Researcher: The target is the FAD assembly factor SdhE from Pseudofulvimonas gallinarii: MSADIGRLRWRCRRGMKELDALFNARLDALIAQGDADGLARFQRLLECEDDQLWRWCLGHQHPGDADLAAEIDALRAIHPD

The starting antibody Fv, numbered sequentially along each chain, is: VH: EVQLVESGGGLVQPGKSLKLSCEASGFTHNAFILHWVRQAPGRGLESVAYISFDSEYIKYADAVKGRFTVSRDNAKNLLFLQMNILKSEDTAMYYCARGMFIFKYWGQGTMVTVSS VL: DIQMTQSPSSLPASLGDRVTINCQASQDISYYLNWYQQKPGKAPKLLIYYADKLADGVPSRFSGSGSGRDSSFTISSLESEDIGSYYCQQALSLPFTFGPGTKLEIK

Co-folded model of the target and the binder:
């Protein structure tokens, strides 16, 4: 699976300020690291609905899928102030 | 600099209402998730409510659900807590706090005393 | 809700002591645990986040460790300014809940 950075950047715009900030910061980090596997996992995460992403990010629920759980953990390590 | 300043606390009788405010300023971006956290005298900290930036996601602690309403005015950088049907167990210092995953920024608190 | 406990509830210690405060969660919280210091009459201050990460501007004598249900907080050499109450807080699941606190006193 190859990452389309332009498409991923577009998909980071969810209309929720909190998610937009987290997703853009995560994408920037993945690009800087050259982490192709991380970009693929991030792409899968972006396909989820905003309500699900919110519930996972805030800890109301937790992903069962290990790759998605790892990306949620990475997002939660960001401090978007 | 980042500042959170609470106001509106005071002495009220049980069953009455009180509205708290928090002014959030100095953030390089608009404030995101804002929280109310309280601390009864001599006791620990308890999360009361949070509200997302666009007010789409709001949560309350069970102890206050149905009695308290959180809201925000992003144009004025204000967070509010409308407290109805106050009980003696609501007596606490009320803090506003900012953070999605950690409470990095706290106000100084405003004291609410519910007593006959 | 995830319940948090702390031990001890009160900790008298001497200047220069190594002190340790323990925190236990009612379920596995991985590394999602924070530590706050609260001095009398002041708001809480974040010291440690995600079990072992030191917050900006916090002296290196403070540290944390642990994962799962058990976490600990350590001051390597107690200073007089460290007097106050210390709270753990789970950050895995909302509502984020706090421990009952540990009051640290100079004896």
């Amino acid at each position: 699976m190859s990452a389309d950075i332009g498409r991923l950047r577009w998909r980071c715009r969810r209309g929720m300020k909190e998610l937009d900030a987290l997703f853009n910061a995560r994408l920037d980090a993945l690009i800087a690291q050259g982490d192709a596997d991380g970009l693929a996992r991030f792409q899968r995460l972006l396909e989820c609905e905003d309500d699900q992403l919110w519930r996972w990010c805030l800890g109301h629920q937790h992903p069962g899928d290990a790759d998605l759980a790892a990306e949620i953990d990475a997002l939660r390590a960001i401090h978007p102030d | 600099e980042v500042q959170l300043v609470e106001s509106g606390g005071g002495l009220v009788q049980p069953g009455k209402s009180l509205k708290l405010s928090c002014e959030a300023s100095g953030f390089t971006h608009n404030a995101f998730i804002l929280h109310w956290v309280r601390q009864a005298p001599g006791r620990g900290l308890e999360s009361v409510a949070y509200i997302s930036f666009d007010s789409e996601y709001i949560k309350y602690a069970d102890a206050v659900k149905g009695r308290f309403t959180v809201s925000r005015d992003n144009a004025k950088n204000l967070l509010f807590l409308q407290m109805n049907i106050l009980k003696s167990e609501d007596t606490a210092m009320y803090y506003c706090a900012r953070g999605m995953f950690i409470f990095k920024y706290w106000g100084q608190g405003t004291m609410v005393t519910v007593s006959s | 809700d995830i319940q948090m406990t702390q031990s001890p509830s009160s900790l008298p210690a001497s200047l220069g002591d190594r002190v340790t405060i323990n925190c236990q969660a009612s379920q596995d919280i991985s590394y999602y645990l924070n530590w706050y210091q609260q001095k009398p009459g002041k708001a809480p201050k974040l010291l440690i986040y995600y079990a072992d990460k030191l917050a900006d501007g916090v002296p290196s004598r403070f540290s944390g460790s642990g994962s799962g249900r058990d976490s600990s907080f350590t001051i390597s050499s107690l200073e007089s300014e460290d007097i106050g109450s210390y709270y753990c807080q789970q950050a895995l699941s909302l509502p984020f809940t706090f421990g009952p606190g540990t009051k640290l006193e100079i004896k």

Modeller: Every structure and binding outcome here is predicted rather than measured.

Researcher: Is heavy Y57D likely to reinforce the interaction?

Modeller: No, it likely undermines it. Heavy Tyr57 rests against the target's Met16 and Trp54 and hydrogen-bonds to its Asp51. The variant has no reliable pose, but aspartate would remove the ring and bring negative charge near Asp51.

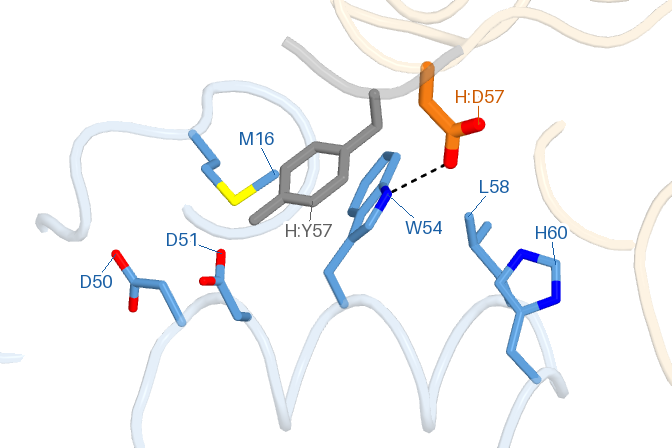
Heavy Y57D near target Met16, Asp51 and Trp54, with the old side chain gray, the new one orange and target residues blue. Only one of the repeated predictions is pictured each time, with dashes for its possible hydrogen bonds; only those that persist from model to model count as bonds in the text.

Researcher: How do heavy I102L and Y105D affect the bound state?

Modeller: They are predicted to destabilise it. In the parent, heavy Ile102 lies against target His79, and heavy Tyr105 grazes target Asp81. Another aspartate might repel Asp81, but the variant's placement is uncertain, and neither mutation can be singled out.

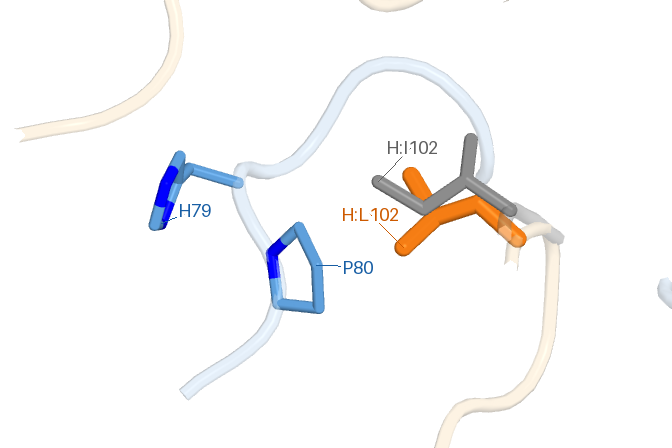
Heavy I102L beside target His79 and Pro80.

Researcher: Does heavy N30S with light L94V give the target a stronger partner?

Modeller: No, a far weaker one is predicted, with no dependable pose. Heavy Asn30 has no lasting contact, whereas light Leu94 sits against target Leu58 and His60. The shorter valine may not reach them, though the paired change leaves that open.

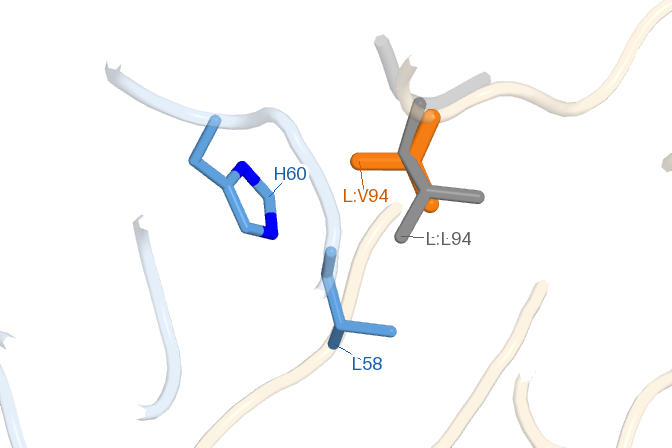
Light L94V beside target Leu58 and His60.

Researcher: Quick check on heavy I102R: gain, loss or wash?

Modeller: A predicted gain, and this variant becomes the parent. Isoleucine leans on target His79, while arginine hydrogen-bonds to the backbone of target Arg76 and Ile78. Heavy Phe32 and light Tyr50 give up contacts, but a polar side chain seems to suit this stretch of accessible backbone.

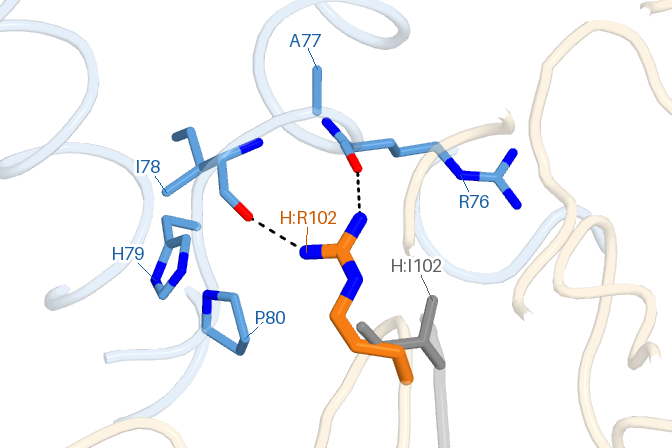
Heavy I102R beside target Arg76, Ile78 and His79.

Researcher: Are heavy F53H and light L94Y likely to strengthen the interaction?

Modeller: Yes, likely so, and both carry forward. Heavy His53 trades phenylalanine's contacts with target Lys17 and Glu18 for packing on Met16 and a hydrogen bond to the Gly15 backbone. Light Tyr94 shifts a backbone hydrogen bond from target Leu58 to Gly59 and settles against His60. Heavy Tyr50 also engages target Trp54. Polar rings may suit both loops, but the credit cannot be divided.

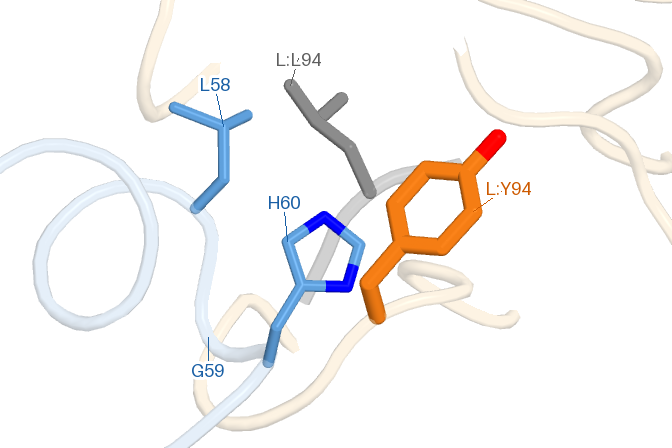
Light L94Y beside target Leu58, Gly59 and His60.

Researcher: What do light Y32W and S93G do to the bound state?

Modeller: Its predicted stability is about the same, so the parent stays. Light Trp32 loses tyrosine's hydrogen bond to target Asp73 but extends its packing to Ala77. Light Gly93 gives up serine's hydrogen bond to target His62. The broader ring may offset those losses.

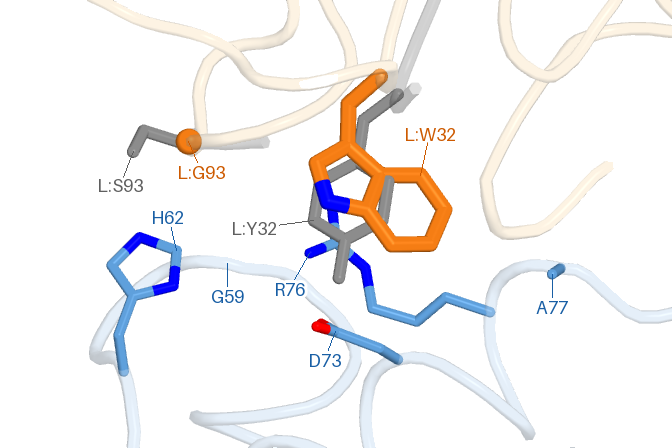
Light Y32W and S93G near target His62, Asp73, Arg76 and Ala77.

Researcher: Do heavy A31N and light L92N make a stronger partner?

Modeller: Yes, a stronger one is predicted, and it becomes the parent. Heavy Asn31 still touches target Lys17 but loses a backbone hydrogen bond to Glu18, which heavy His53 now engages. Light Asn92 replaces leucine's packing on target His62 with hydrogen bonds from its own backbone to His62 and Arg76. The benefit may come from the loops resettling, and either mutation could be responsible.

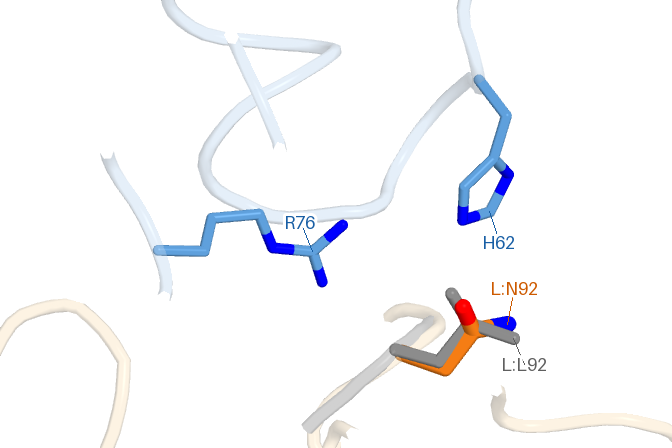
Light L92N beside target His62 and Arg76.

Researcher: Light Y32Q with N92D: gain, loss or wash?

Modeller: A predicted wash, so neither is kept. Light Gln32 preserves the hydrogen bond to target Asp73 and the packing on Arg76, suggesting that a ring is optional here. Light Asp92 loses its bond to target Arg76 but engages His62 more fully.

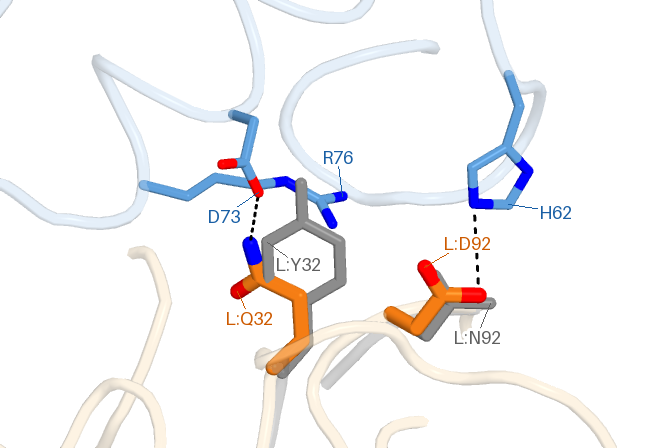
Light N92D and Y32Q near target His62, Asp73 and Arg76.

Researcher: Is light S30G likely to reinforce the interaction?

Modeller: No, it likely leaves things much as they are. Neither serine nor glycine makes a lasting target contact, and the parent stands.

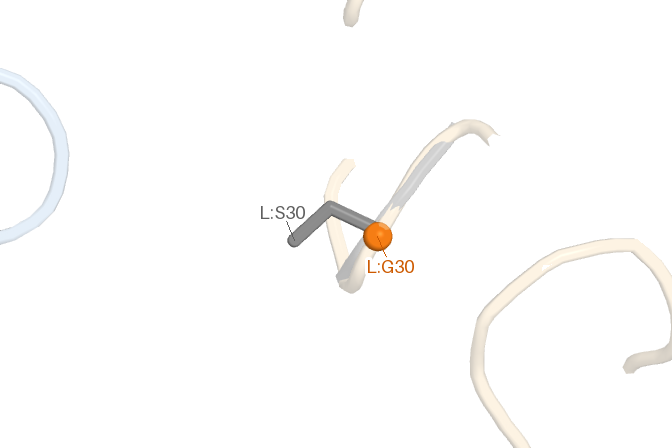
Light S30G, with no target residue close enough to draw.

Researcher: How does the bound state respond to heavy Y57H and F101E?

Modeller: The prediction is severe destabilisation, without a trustworthy pose. In the parent, heavy Phe101 nestles against target Leu22, Cys57, Leu75 and Arg76. Burying glutamate in that largely nonpolar patch is probably costly, although histidine may also disturb heavy Tyr57's contacts with target Asp51 and Trp54.

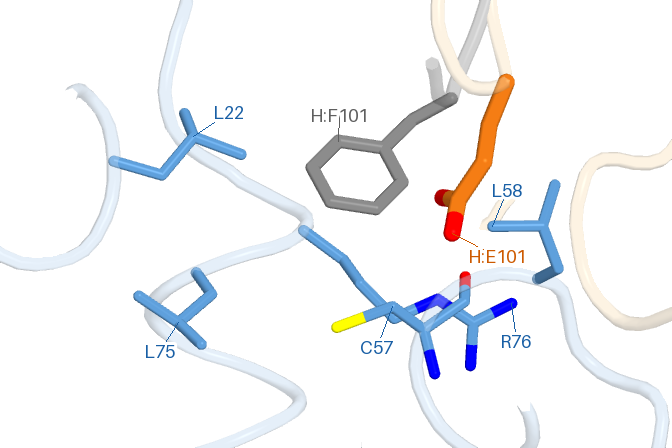
Heavy F101E laid onto the parent's pose, near target Leu22, Cys57, Leu75 and Arg76.

Researcher: Would heavy F32R and light Y49D give the target a stronger partner?

Modeller: No, a weaker one is expected. Heavy Arg32, like the phenylalanine, only brushes the target. Light Asp49 swaps ring packing on target His79 for a hydrogen bond. Heavy Phe101 loses target Leu75 and heavy Arg102 loses its bond to target Arg76, so the cost may be spread across neighbours.

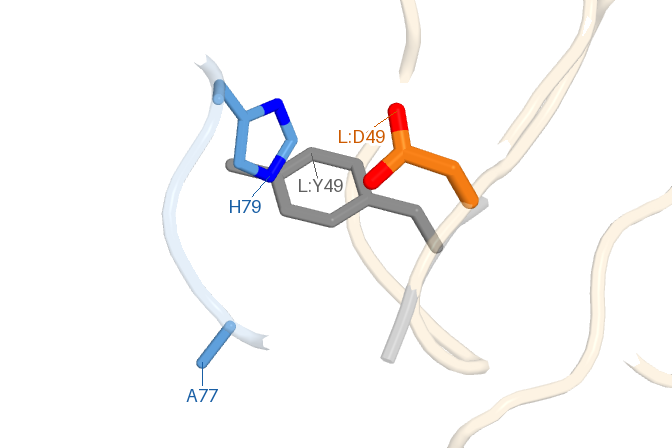
Light Y49D beside target Ala77 and His79.

Researcher: And heavy I33M: gain, loss or wash?

Modeller: A wash in the predictions, so isoleucine stays. Both side chains cover target Glu18, Trp54 and Leu58, and an extra backbone hydrogen bond to Glu18 brings no clear benefit. Either hydrophobic residue appears to fill the space.

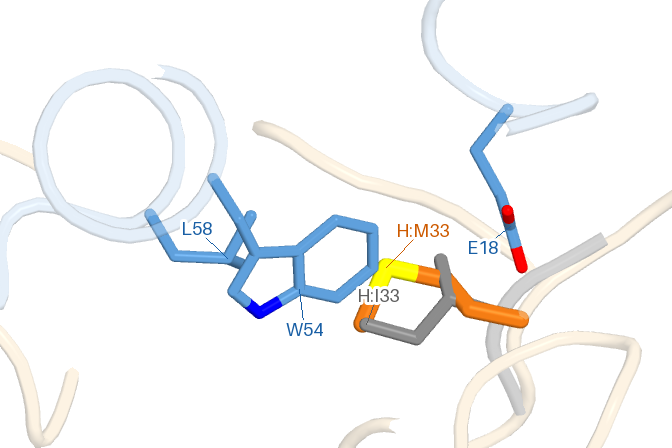
Heavy I33M beside target Glu18, Trp54 and Leu58.

Researcher: Are heavy Y50S and light Y49R likely to reinforce the interaction?

Modeller: No, they likely undermine it badly. Heavy Tyr50 hydrogen-bonds to target Trp54 and His60 and packs against both, as well as Leu58; serine holds none of these. Light Arg49 keeps target His79 and adds a bond to the Ala77 backbone, while light Tyr94 loses its contacts. The missing heavy-chain ring is the likelier cause, though it is not tested alone.

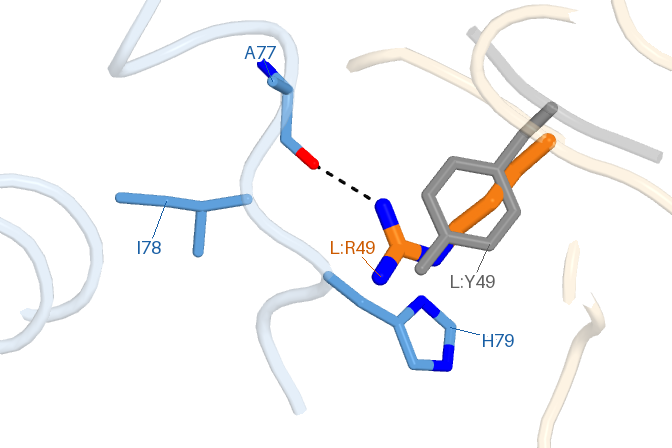
Light Y49R beside target Ala77, Ile78 and His79.

Researcher: What is the impact of heavy H53Y and light K53R on the bound state?

Modeller: It is predicted to be about as stable, and the parent remains. Heavy Tyr53 retains target Lys17 and the backbone bond to Glu18, but loses Met16 and histidine's side-chain bond to Glu18. Light Arg53 hydrogen-bonds to the backbone of target Ala77, which lysine only skims, perhaps compensating.

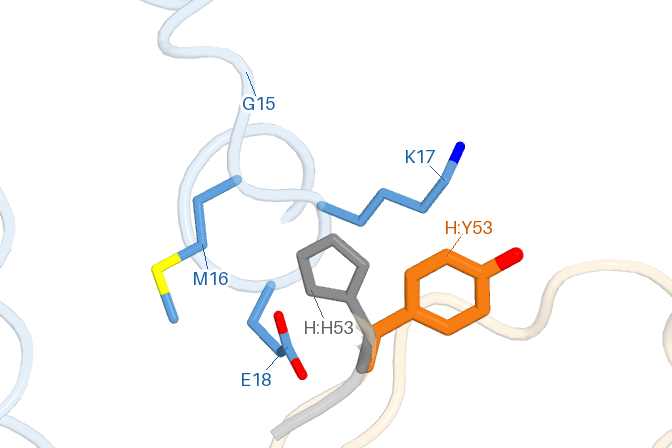
Heavy H53Y beside target Met16, Lys17 and Glu18.

Researcher: Do heavy R102N and light A91S make a stronger partner?

Modeller: No, a roughly equivalent one is predicted, so neither carries forward. Heavy Asn102 lies against target Pro80 instead of bonding to the backbone of Arg76 and Ile78. Light Ser91 keeps alanine's backbone bond to target Arg76. Heavy Arg102's bonds thus look dispensable in this setting, and the contacts do not explain why.

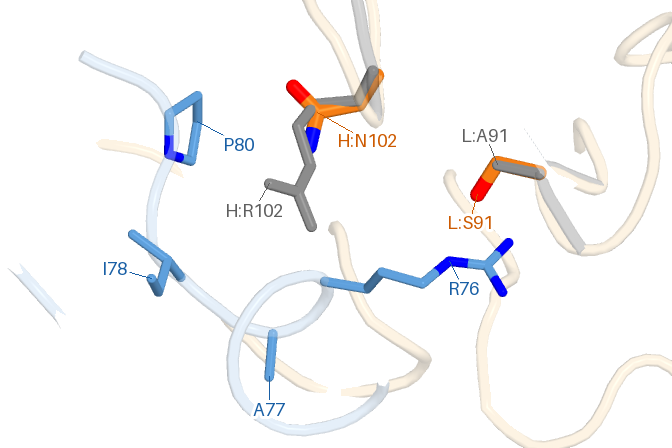
Heavy R102N and light A91S near target Arg76, Ile78 and Pro80.

Researcher: Heavy S52L with light Y50F: gain, loss or wash?

Modeller: A large predicted loss. Light Phe50 lacks the hydroxyl that bonds to target Asp73. Heavy Leu52 touches target Trp54 as serine does, but heavy Tyr50's hydrogen bond to Trp54 disappears, possibly through crowding. Either change could matter.

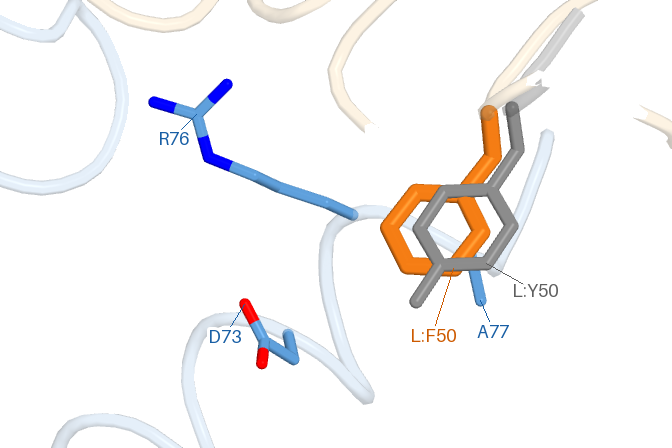
Light Y50F beside target Asp73, Arg76 and Ala77.

Researcher: Is the interaction likely to be reinforced by heavy Y57W and F101S?

Modeller: No, it is likely much weakened. Heavy Trp57 packs against target Met16, Asp51 and Trp54 but loses the hydrogen bond to Asp51. Heavy Ser101 abandons phenylalanine's nonpolar patch, and light Tyr50 loses target Asp73. Vacating that patch plausibly hurts, but both variants that replace heavy Phe101 also alter heavy Tyr57.

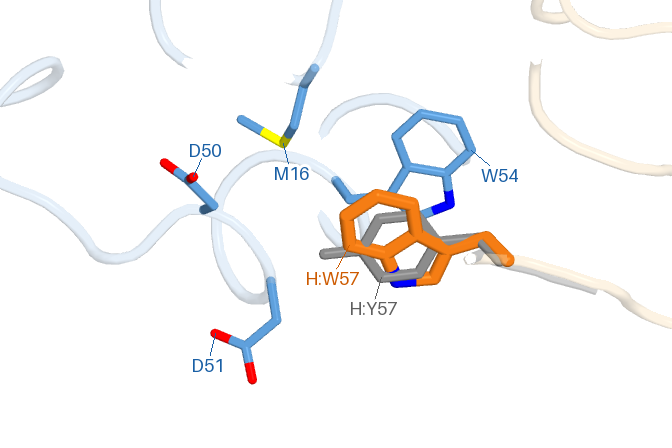
Heavy Y57W beside target Met16, Asp51 and Trp54.

Researcher: Which design comes out best overall?

Modeller: The one with heavy A31N, F53H and I102R and light L92N and L94Y. Its modelled interface is confident, and it is predicted to bind far better than the start: VH: EVQLVESGGGLVQPGKSLKLSCEASGFTHNNFILHWVRQAPGRGLESVAYISHDSEYIKYADAVKGRFTVSRDNAKNLLFLQMNILKSEDTAMYYCARGMFRFKYWGQGTMVTVSS VL: DIQMTQSPSSLPASLGDRVTINCQASQDISYYLNWYQQKPGKAPKLLIYYADKLADGVPSRFSGSGSGRDSSFTISSLESEDIGSYYCQQANSYPFTFGPGTKLEIK

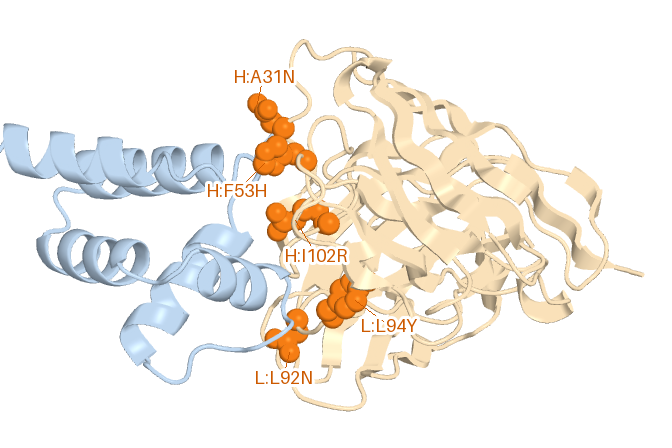
The final complex, with the target pale blue, the binder pale orange and side chains that differ from the start as orange spheres.

Researcher: What does this target want from a binder?

Modeller: The predictions favor a hydrophobic centre with polar edges. Heavy Phe101 covers target Leu22, Cys57 and Leu75, while heavy Met100 and isoleucine or methionine at heavy 33 cover Trp54 and Leu58. Tyrosines combine packing with hydrogen bonding: heavy 50 at target Trp54 and His60, heavy 57 at Asp51, and light 50 at Asp73.

At the edges, they favor polar residues at heavy 102 and light 92 near target Arg76, and polar rings at heavy 53 and light 94 against the target's loops. Light 32 appears tolerant.

They disfavor aspartate at heavy 57. With less certainty, because the mutations come in pairs, they also argue against small or charged residues at heavy 101, bulk at heavy 52, valine at light 94, acid near target Asp81, and losing the tyrosine at position 50 of either chain.